The target is a cytoplasmic protein from Gammaproteobacteria.

Target sequence: MESNIASSAVTITLNARLESERRIDLQDAITQVMEKLDKEIYVIGGETLLSEHGEPEKCKIQLAVDDANGENISLILQMISSMISPKGSKLHINNDEAEIEFGHEEGLAIYINGSDLSEDVYQNSDINEVIERCDELIEDIGTIQGTWDGSTETALYFYGESFAAMVELLQPYLDSEPLCQKARLVQIA

Starting binder: NSSSKNLPGWKRRYLKKKLKVLVMYVSKDPEIGEAILELIDSIDDDEFDEEQAEEVLELFRSLEQ

This is the structural model for those sequences.
Amino acid sequence: MESNIASSAVTITLNARLESERRIDLQDAITQVMEKLDKEIYVIGGETLLSEHGEPEKCKIQLAVDDANGENISLILQMISSMISPKGSKLHINNDEAEIEFGHEEGLAIYINGSDLSEDVYQNSDINEVIERCDELIEDIGTIQGTWDGSTETALYFYGESFAAMVELLQPYLDSEPLCQKARLVQIA
Amino acid sequence: NSSSKNLPGWKRRYLKKKLKVLVMYVSKDPEIGEAILELIDSIDDDEFDEEQAEEVLELFRSLEQ
């Protein structure tokens, strides 16, 4: 019948700094849920939007949706928000030019200095321990969702209820941890 | 070490979250769904890996057949 016309392109733009691997994991989760629910909702593409230095800034997931009605759009938003829901995320239905803003989580990036500390610090520190300690400290209100290794910094990306609250919980640890000296804290959602 | 069993702890927690979301959205019997979610929560975050995720998913599928 009109299967071609009924199929809508739905684009999710997540205001989340996810590596390609994590974005693909989310795409896979969407696929598995929609297949099990017998929904005609298919992942047809994805993209990680990078800065000129290769740092993730946002990502997109493109879906083909046979019937872009309210029930299916709500399902898509609910399912994605169960995984991550950063403020400033958008769902766009291309043919209708409709745009739905969603997301309630705030984001914190901690840029760990990878070049300017003493060599003893780098030799005696383990960034994986720092990551786990930070995630543990904020566990009641947020969680780490990604990392990025730049040429001179390593970024840790956290999403949670409140940027300010996450910073408050983390600051005493960051002040005391040698690897975190000269770190930059940036609100990213 | 099993295949990708050297995952950082936060990636193991992500895998656990992904499995819980799957069960929440596709469970047909609320009692089975709740039991599987409880089983997932009972597994230590630091012990959760891809092998355990597949075992839980297989159990879930068998209970709903």

All structures and binding outcomes here are computed predictions, and none comes from an experiment.

## Mutant 1: Tyr14Met, Lys18Ile

Both edits lie in the binder's first helix, where Tyr14 rests against target Asp25 and Met83, and Lys18 against target Ala29 and Met83. Once Tyr14Met and Lys18Ile are in the sequence, predicted affinity is about unchanged.

The binder shifts, with Met14 meeting target Leu26 and Met83, and Ile18 meeting target Ala29. New packing by binder Leu7 and Pro8 may offset the loss of backbone hydrogen bonds to target Glu132. The starting binder remains the current lead.

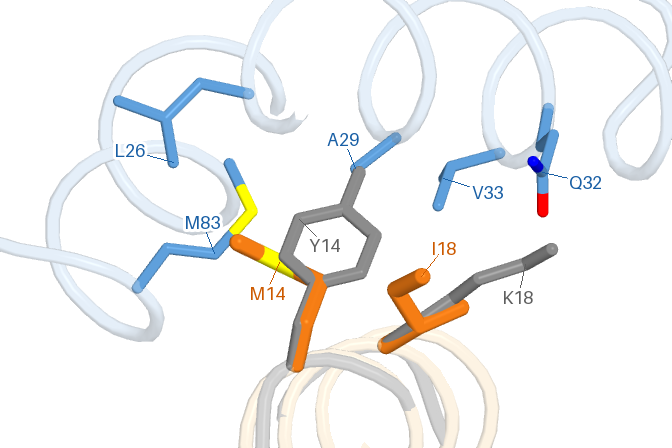
Tyr14Met and Lys18Ile, with the old binder laid onto the new pose, old side chains gray, new ones orange, and target Leu26, Ala29 and Met83 among the residues in blue. The close-ups each come from a single predicted structure, whose polar contacts are dashed; a bond that most other predictions lack is treated as absent in the text.

## Mutant 2: Gly9Tyr

Binder Gly9, early in the first helix, makes a backbone hydrogen bond to target Glu132. Gly9Tyr lowers predicted affinity relative to the current lead.

No reliable pose emerges, so contacts cannot explain the loss. A bulky, uncharged ring may be a poor match for this acidic patch. The edit is dropped.

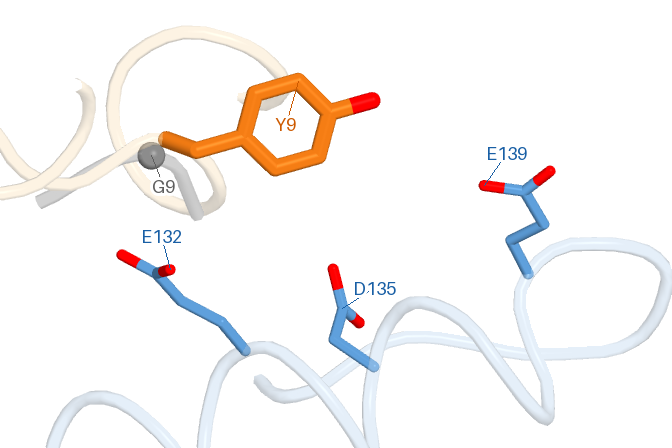
Gly9Tyr near target Glu132, Asp135 and Glu139.

## Mutant 3: Val21Leu, Tyr25Phe

Farther along the helix, binder Val21 touches target Met79, Ser82 and Met83. Binder Tyr25 sits among target Val33, Leu75, Gln78 and Met79, hydrogen bonding to Ser82 and the backbone of Gln78 and Met79. For Val21Leu with Tyr25Phe, the computed result is a loss of binding against the current lead.

The binder's placement is uncertain, and this pair alone cannot show which edit is responsible. Neither is kept.

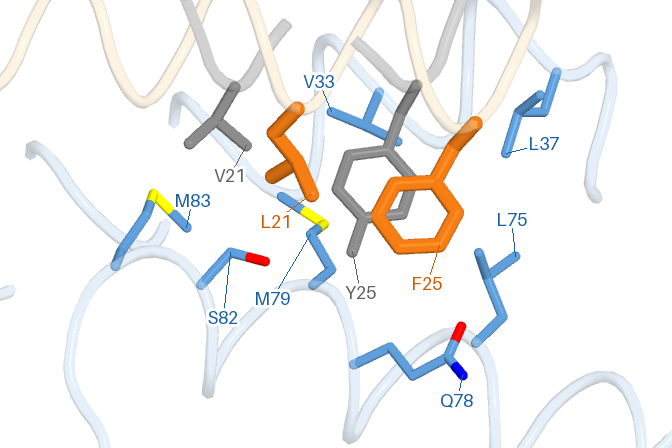
Val21Leu and Tyr25Phe with target Val33, Leu75, Met79, Ser82 and Met83.

## Mutant 4: Arg13His, Val21Ile

Binder Arg13 forms salt bridges with target Glu132 and Asp135, while binder Val21 lies against target Met79, Ser82 and Met83. With Arg13His and Val21Ile in place, affinity is expected to be lower.

There is no dependable pose to inspect. Histidine is shorter than arginine and mostly neutral, so it probably gives up the salt bridges, though the larger isoleucine may also contribute. The current lead stands.

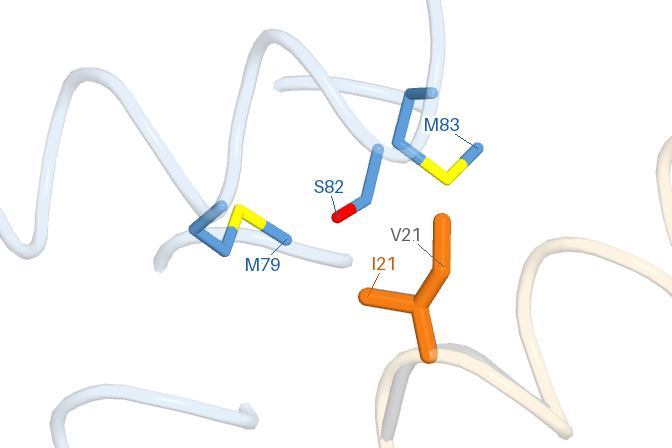
Val21Ile beside target Met79, Ser82 and Met83, with the mutant laid onto the earlier design's pose.

## Mutant 5: Trp10Met

Binder Trp10 spreads across target Arg22, Ile131 and the strand from Ile144 to Thr147, and makes a backbone hydrogen bond to target Glu132. The effect of Trp10Met is to reduce modelled affinity.

The complex cannot be modelled with confidence. A slender, flexible methionine likely cannot cover the surface that the broad indole ring does. Tryptophan stays.

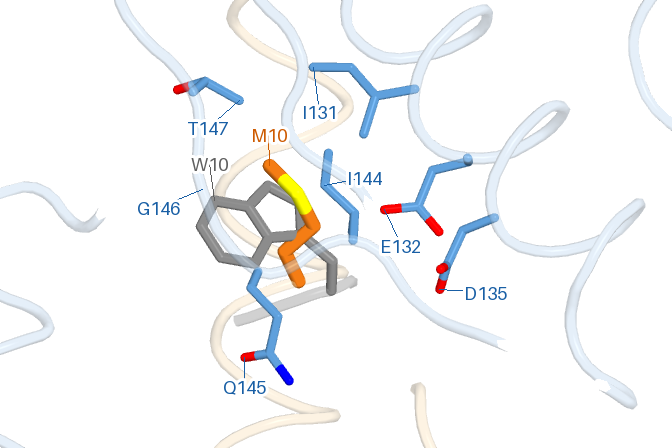
Trp10Met near target Ile131 and Ile144 through Thr147, with the mutant laid onto the earlier design's pose.

## Mutant 6: Lys17Thr

In the middle of the helix, binder Lys17 leans on target Met83 and hydrogen bonds to its backbone. Predicted binding for Lys17Thr comes out below that of the current lead.

The new contacts are unresolved. Threonine may be too short to reach that backbone, and its branched side chain is less suited to a helix. The edit is set aside.

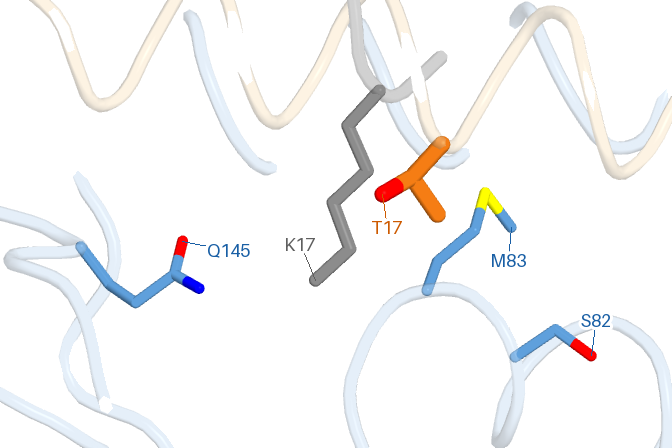
Lys17Thr with target Ser82, Met83 and Gln145.

## Mutant 7: Tyr25Phe

This edit removes only the hydroxyl of binder Tyr25, which hydrogen bonds to target Ser82 and the backbone of Gln78 and Met79. Once Tyr25Phe is in the sequence by itself, predicted affinity is far higher.

Phe25 keeps the ring's contacts with target Val33, Leu75, Gln78 and Met79 and now simply rests against Ser82. In this largely nonpolar pocket, the hydrogen bonds perhaps did not repay the cost of burying a hydroxyl. The contrast with mutant 3 implicates Val21Leu in that loss. Elsewhere, binder Arg61 comes close to the like-charged target Lys36. This mutant becomes the current lead.

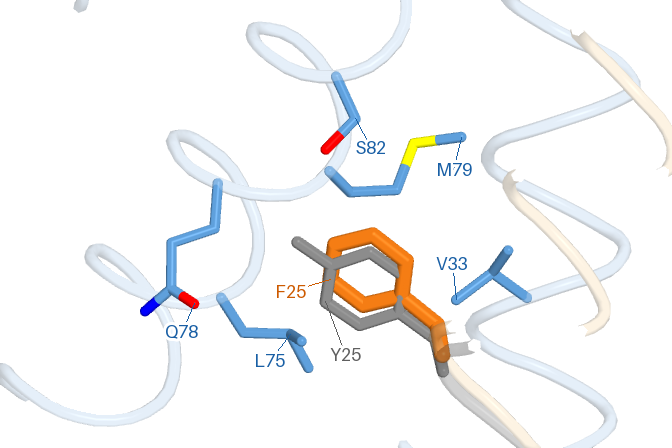
Tyr25Phe among target Val33, Leu75, Gln78, Met79 and Ser82.

## Mutant 8: Arg13Phe

Binder Arg13 pairs its positive charge with target Glu132 and Asp135. Arg13Phe cuts computed affinity sharply relative to the current lead.

Phe13 touches target Thr143 instead. The salt bridges disappear, as does the backbone hydrogen bond between binder Trp10 and target Glu132. Nonpolar packing apparently cannot replace charge pairing here, which also fits mutant 4. Arginine is retained.

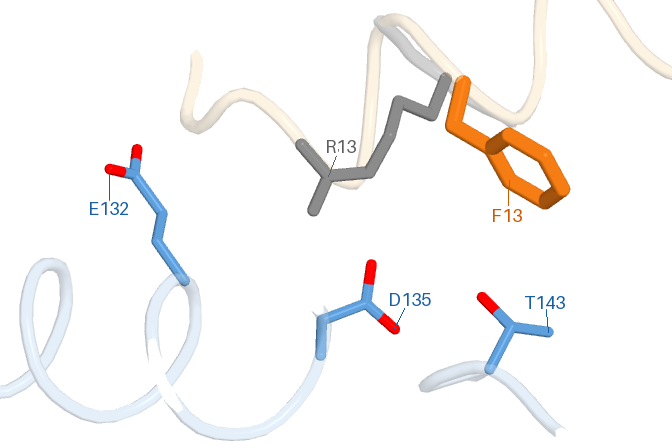
Arg13Phe with target Glu132, Asp135 and Thr143.

## Mutant 9: Gly9Arg, Arg61Tyr

In the current lead, binder Gly9 only grazes target Glu132, and Arg61, in the binder's third helix, sits near target Lys36. For Gly9Arg with Arg61Tyr, the modelled result is a gain in binding.

Arg9 forms salt bridges with target Asp135 and Glu139, and Tyr61 lies against target Lys36. Binder Tyr14 gains a hydrogen bond to target Asp25, while binder Trp10 picks up target Asp135 but loses Arg22, Thr147 and its bond to Glu132. Added attraction at one end and relieved repulsion at the other could both help, but their shares cannot be separated. Both edits enter the current lead.

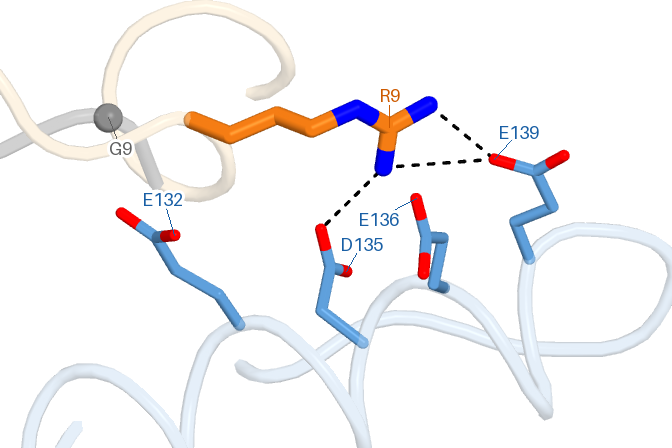
Gly9Arg with target Glu132, Asp135, Glu136 and Glu139.

## Mutant 10: Lys18Tyr, Leu22Ser

Binder Lys18 makes a salt bridge with target Asp25 and touches Ala29 and Met83. A turn later, binder Leu22 covers target Gln32 and Val33. With Lys18Tyr and Leu22Ser installed, affinity is predicted to fall.

Tyr18 contacts target Asp25, Leu26 and Met83 without a salt bridge, and Ser22 hardly reaches the target. Binder Glu50 also approaches the like-charged target Asp25. Lost charge pairing and thinner nonpolar contact are both plausible causes. The current lead is unchanged.

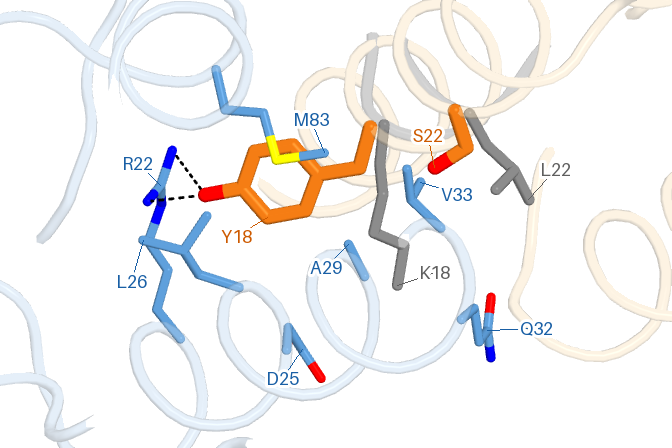
Lys18Tyr and Leu22Ser with target Asp25, Leu26, Ala29, Gln32, Val33 and Met83.

## Mutant 11: Tyr14Leu, Val21Leu

Binder Tyr14 lies against target Arg22, Asp25 and Met83 and hydrogen bonds to Asp25, while binder Val21 touches target Ser82 and Met83. Together, Tyr14Leu and Val21Leu leave predicted affinity about where it was.

Leu14 meets target Arg22 and Gln145, and Leu21 keeps valine's partners. Binder Lys11 gains a salt bridge to target Glu21, and binder Trp10 regains its bond to target Glu132. However, binder Arg9 loses its bridge to target Asp135, and binder Lys17 its bond to target Met83. These changes may roughly cancel, and the current lead stays.

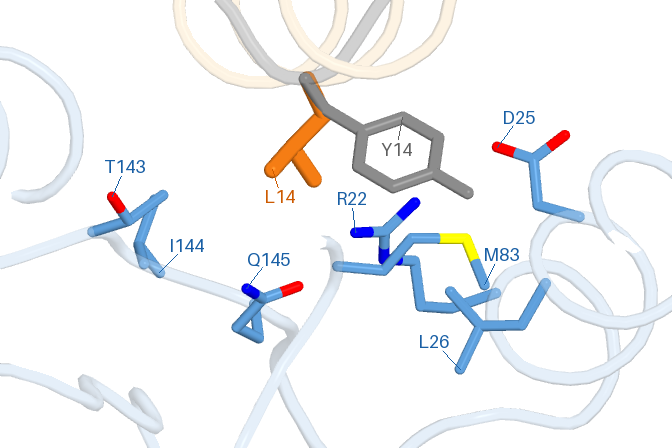
Tyr14Leu near target Arg22, Asp25, Met83 and Gln145.

## Mutant 12: Arg9His, Leu22Gly

Binder Arg9 bridges to target Asp135 and Glu139, and binder Leu22 rests on target Gln32 and Val33. Computed binding for Arg9His with Leu22Gly shows a large loss against the current lead.

His9 offers only a backbone hydrogen bond to target Glu132, and Gly22 just brushes target Val33. The mutant gives up salt bridges and nonpolar contact at once, and glycine may also loosen the helix. Either edit could dominate, and neither is carried forward.

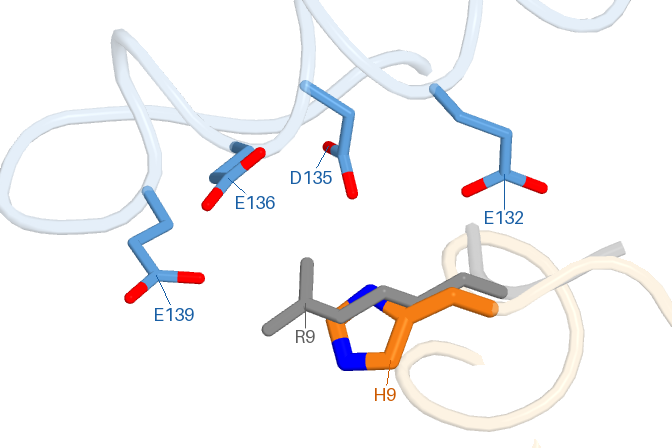
Arg9His with target Glu132, Asp135, Glu136 and Glu139.

## Mutant 13: Tyr14Leu, Leu19Ala

Binder Tyr14 contacts target Arg22, Asp25 and Met83, whereas binder Leu19 has no consistent partner on the target. Once Tyr14Leu and Leu19Ala are in the sequence, expected affinity is higher.

Leu14 again settles against target Arg22 and Gln145, and Ala19 stays out of steady contact. As in mutant 11, binder Lys11 pairs with target Glu21 and binder Trp10 bonds to target Glu132, while binder Arg9 loses target Asp135. The recurrence suggests that Leu14 drives this rearrangement. Val21Leu may have masked its benefit earlier, or Ala19 may help in a way the contacts do not show. Both edits join the current lead.

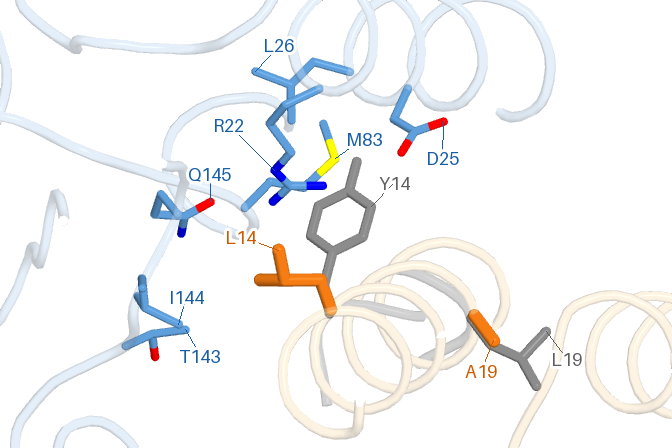
Tyr14Leu and Leu19Ala with target Arg22, Asp25, Met83 and Gln145.

## Mutant 14: Arg13Met, Val21Trp

Binder Arg13 now holds a salt bridge with target Asp135, and binder Val21 fits against target Met79, Ser82 and Met83. Arg13Met with Val21Trp greatly lowers modelled affinity.

Met13 scarcely meets target Asp135, and binder Trp10 loses its hold on target Glu132. Trp21 extends to target Ala29 and Val33 and hydrogen bonds to Ser82 and the Met79 backbone. The missing charge probably outweighs these additions, although the large ring could itself disturb the fit. The current lead is kept.

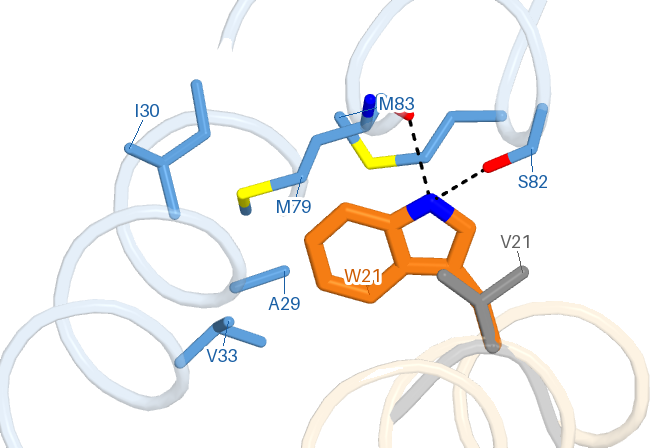
Val21Trp among target Ala29, Val33, Met79, Ser82 and Met83.

## Mutant 15: Lys18Tyr, Phe25Lys

Binder Lys18 pairs with target Asp25 and touches Ala29, while binder Phe25 fills the pocket around target Val33, Leu75 and Met79. For Lys18Tyr with Phe25Lys, predicted binding ends far below the current lead.

Tyr18 again trades the salt bridge for packing against target Asp25, Leu26 and Met83. Lys25 touches target Val33 and Met79 and hydrogen bonds to Ser82, but loses Leu75 and Gln78. A charge in this greasy pocket is likely costly, though its effect is not isolated. Both edits are dropped.

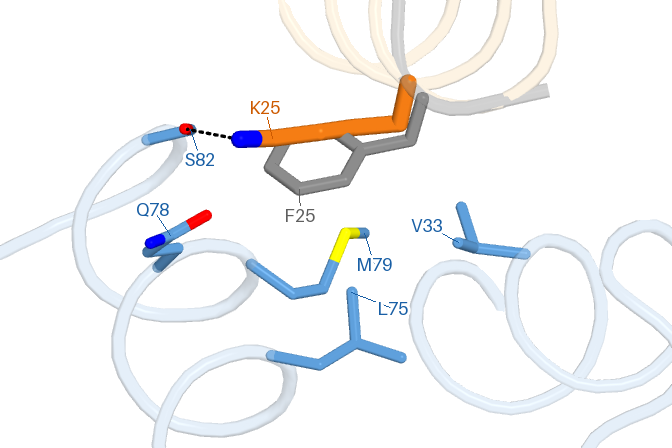
Phe25Lys among target Val33, Leu75, Gln78, Met79 and Ser82.

## The final design and what the target favors

The best design overall is mutant 13, which carries Gly9Arg, Tyr14Leu, Leu19Ala, Tyr25Phe and Arg61Tyr and is predicted to bind far better than the start.

Final binder: NSSSKNLPRWKRRLLKKKAKVLVMFVSKDPEIGEAILELIDSIDDDEFDEEQAEEVLELFYSLEQ

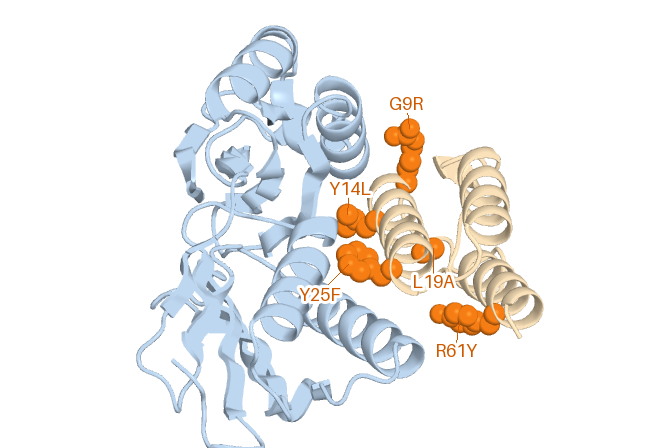
The whole final complex, with the target pale blue, the binder pale orange and side chains that differ from the start as orange spheres.

The predictions favor a binder whose first helix has an aromatic anchor near each end. Trp10 lies against target Ile131, Ile144 and Gly146, and Phe25, the clearest single gain, occupies the pocket at target Val33, Leu75 and Met79. Nearby, moderately sized nonpolar side chains at binder Val21, Leu22 and Val26 cover the surface around target Val33 and Met83.

They also favor long, positive side chains opposite the target's acids: binder Arg9, Lys11, Arg13 and Lys18 pair with target Glu139, Glu21, Asp135 and Asp25, respectively. Binder Leu14 fits against target Arg22 and Gln145, and an uncharged Tyr61 against target Lys36, although these edits, like Arg9 and Ala19, improve the ranking only as members of pairs.

Single edits argue against tyrosine at binder positions 9 and 25, methionine at 10, phenylalanine at 13 and threonine at 17. With less certainty, paired edits argue against removing the charge at 9 or 18, enlarging Val21, shrinking Leu22 or placing a charge at 25.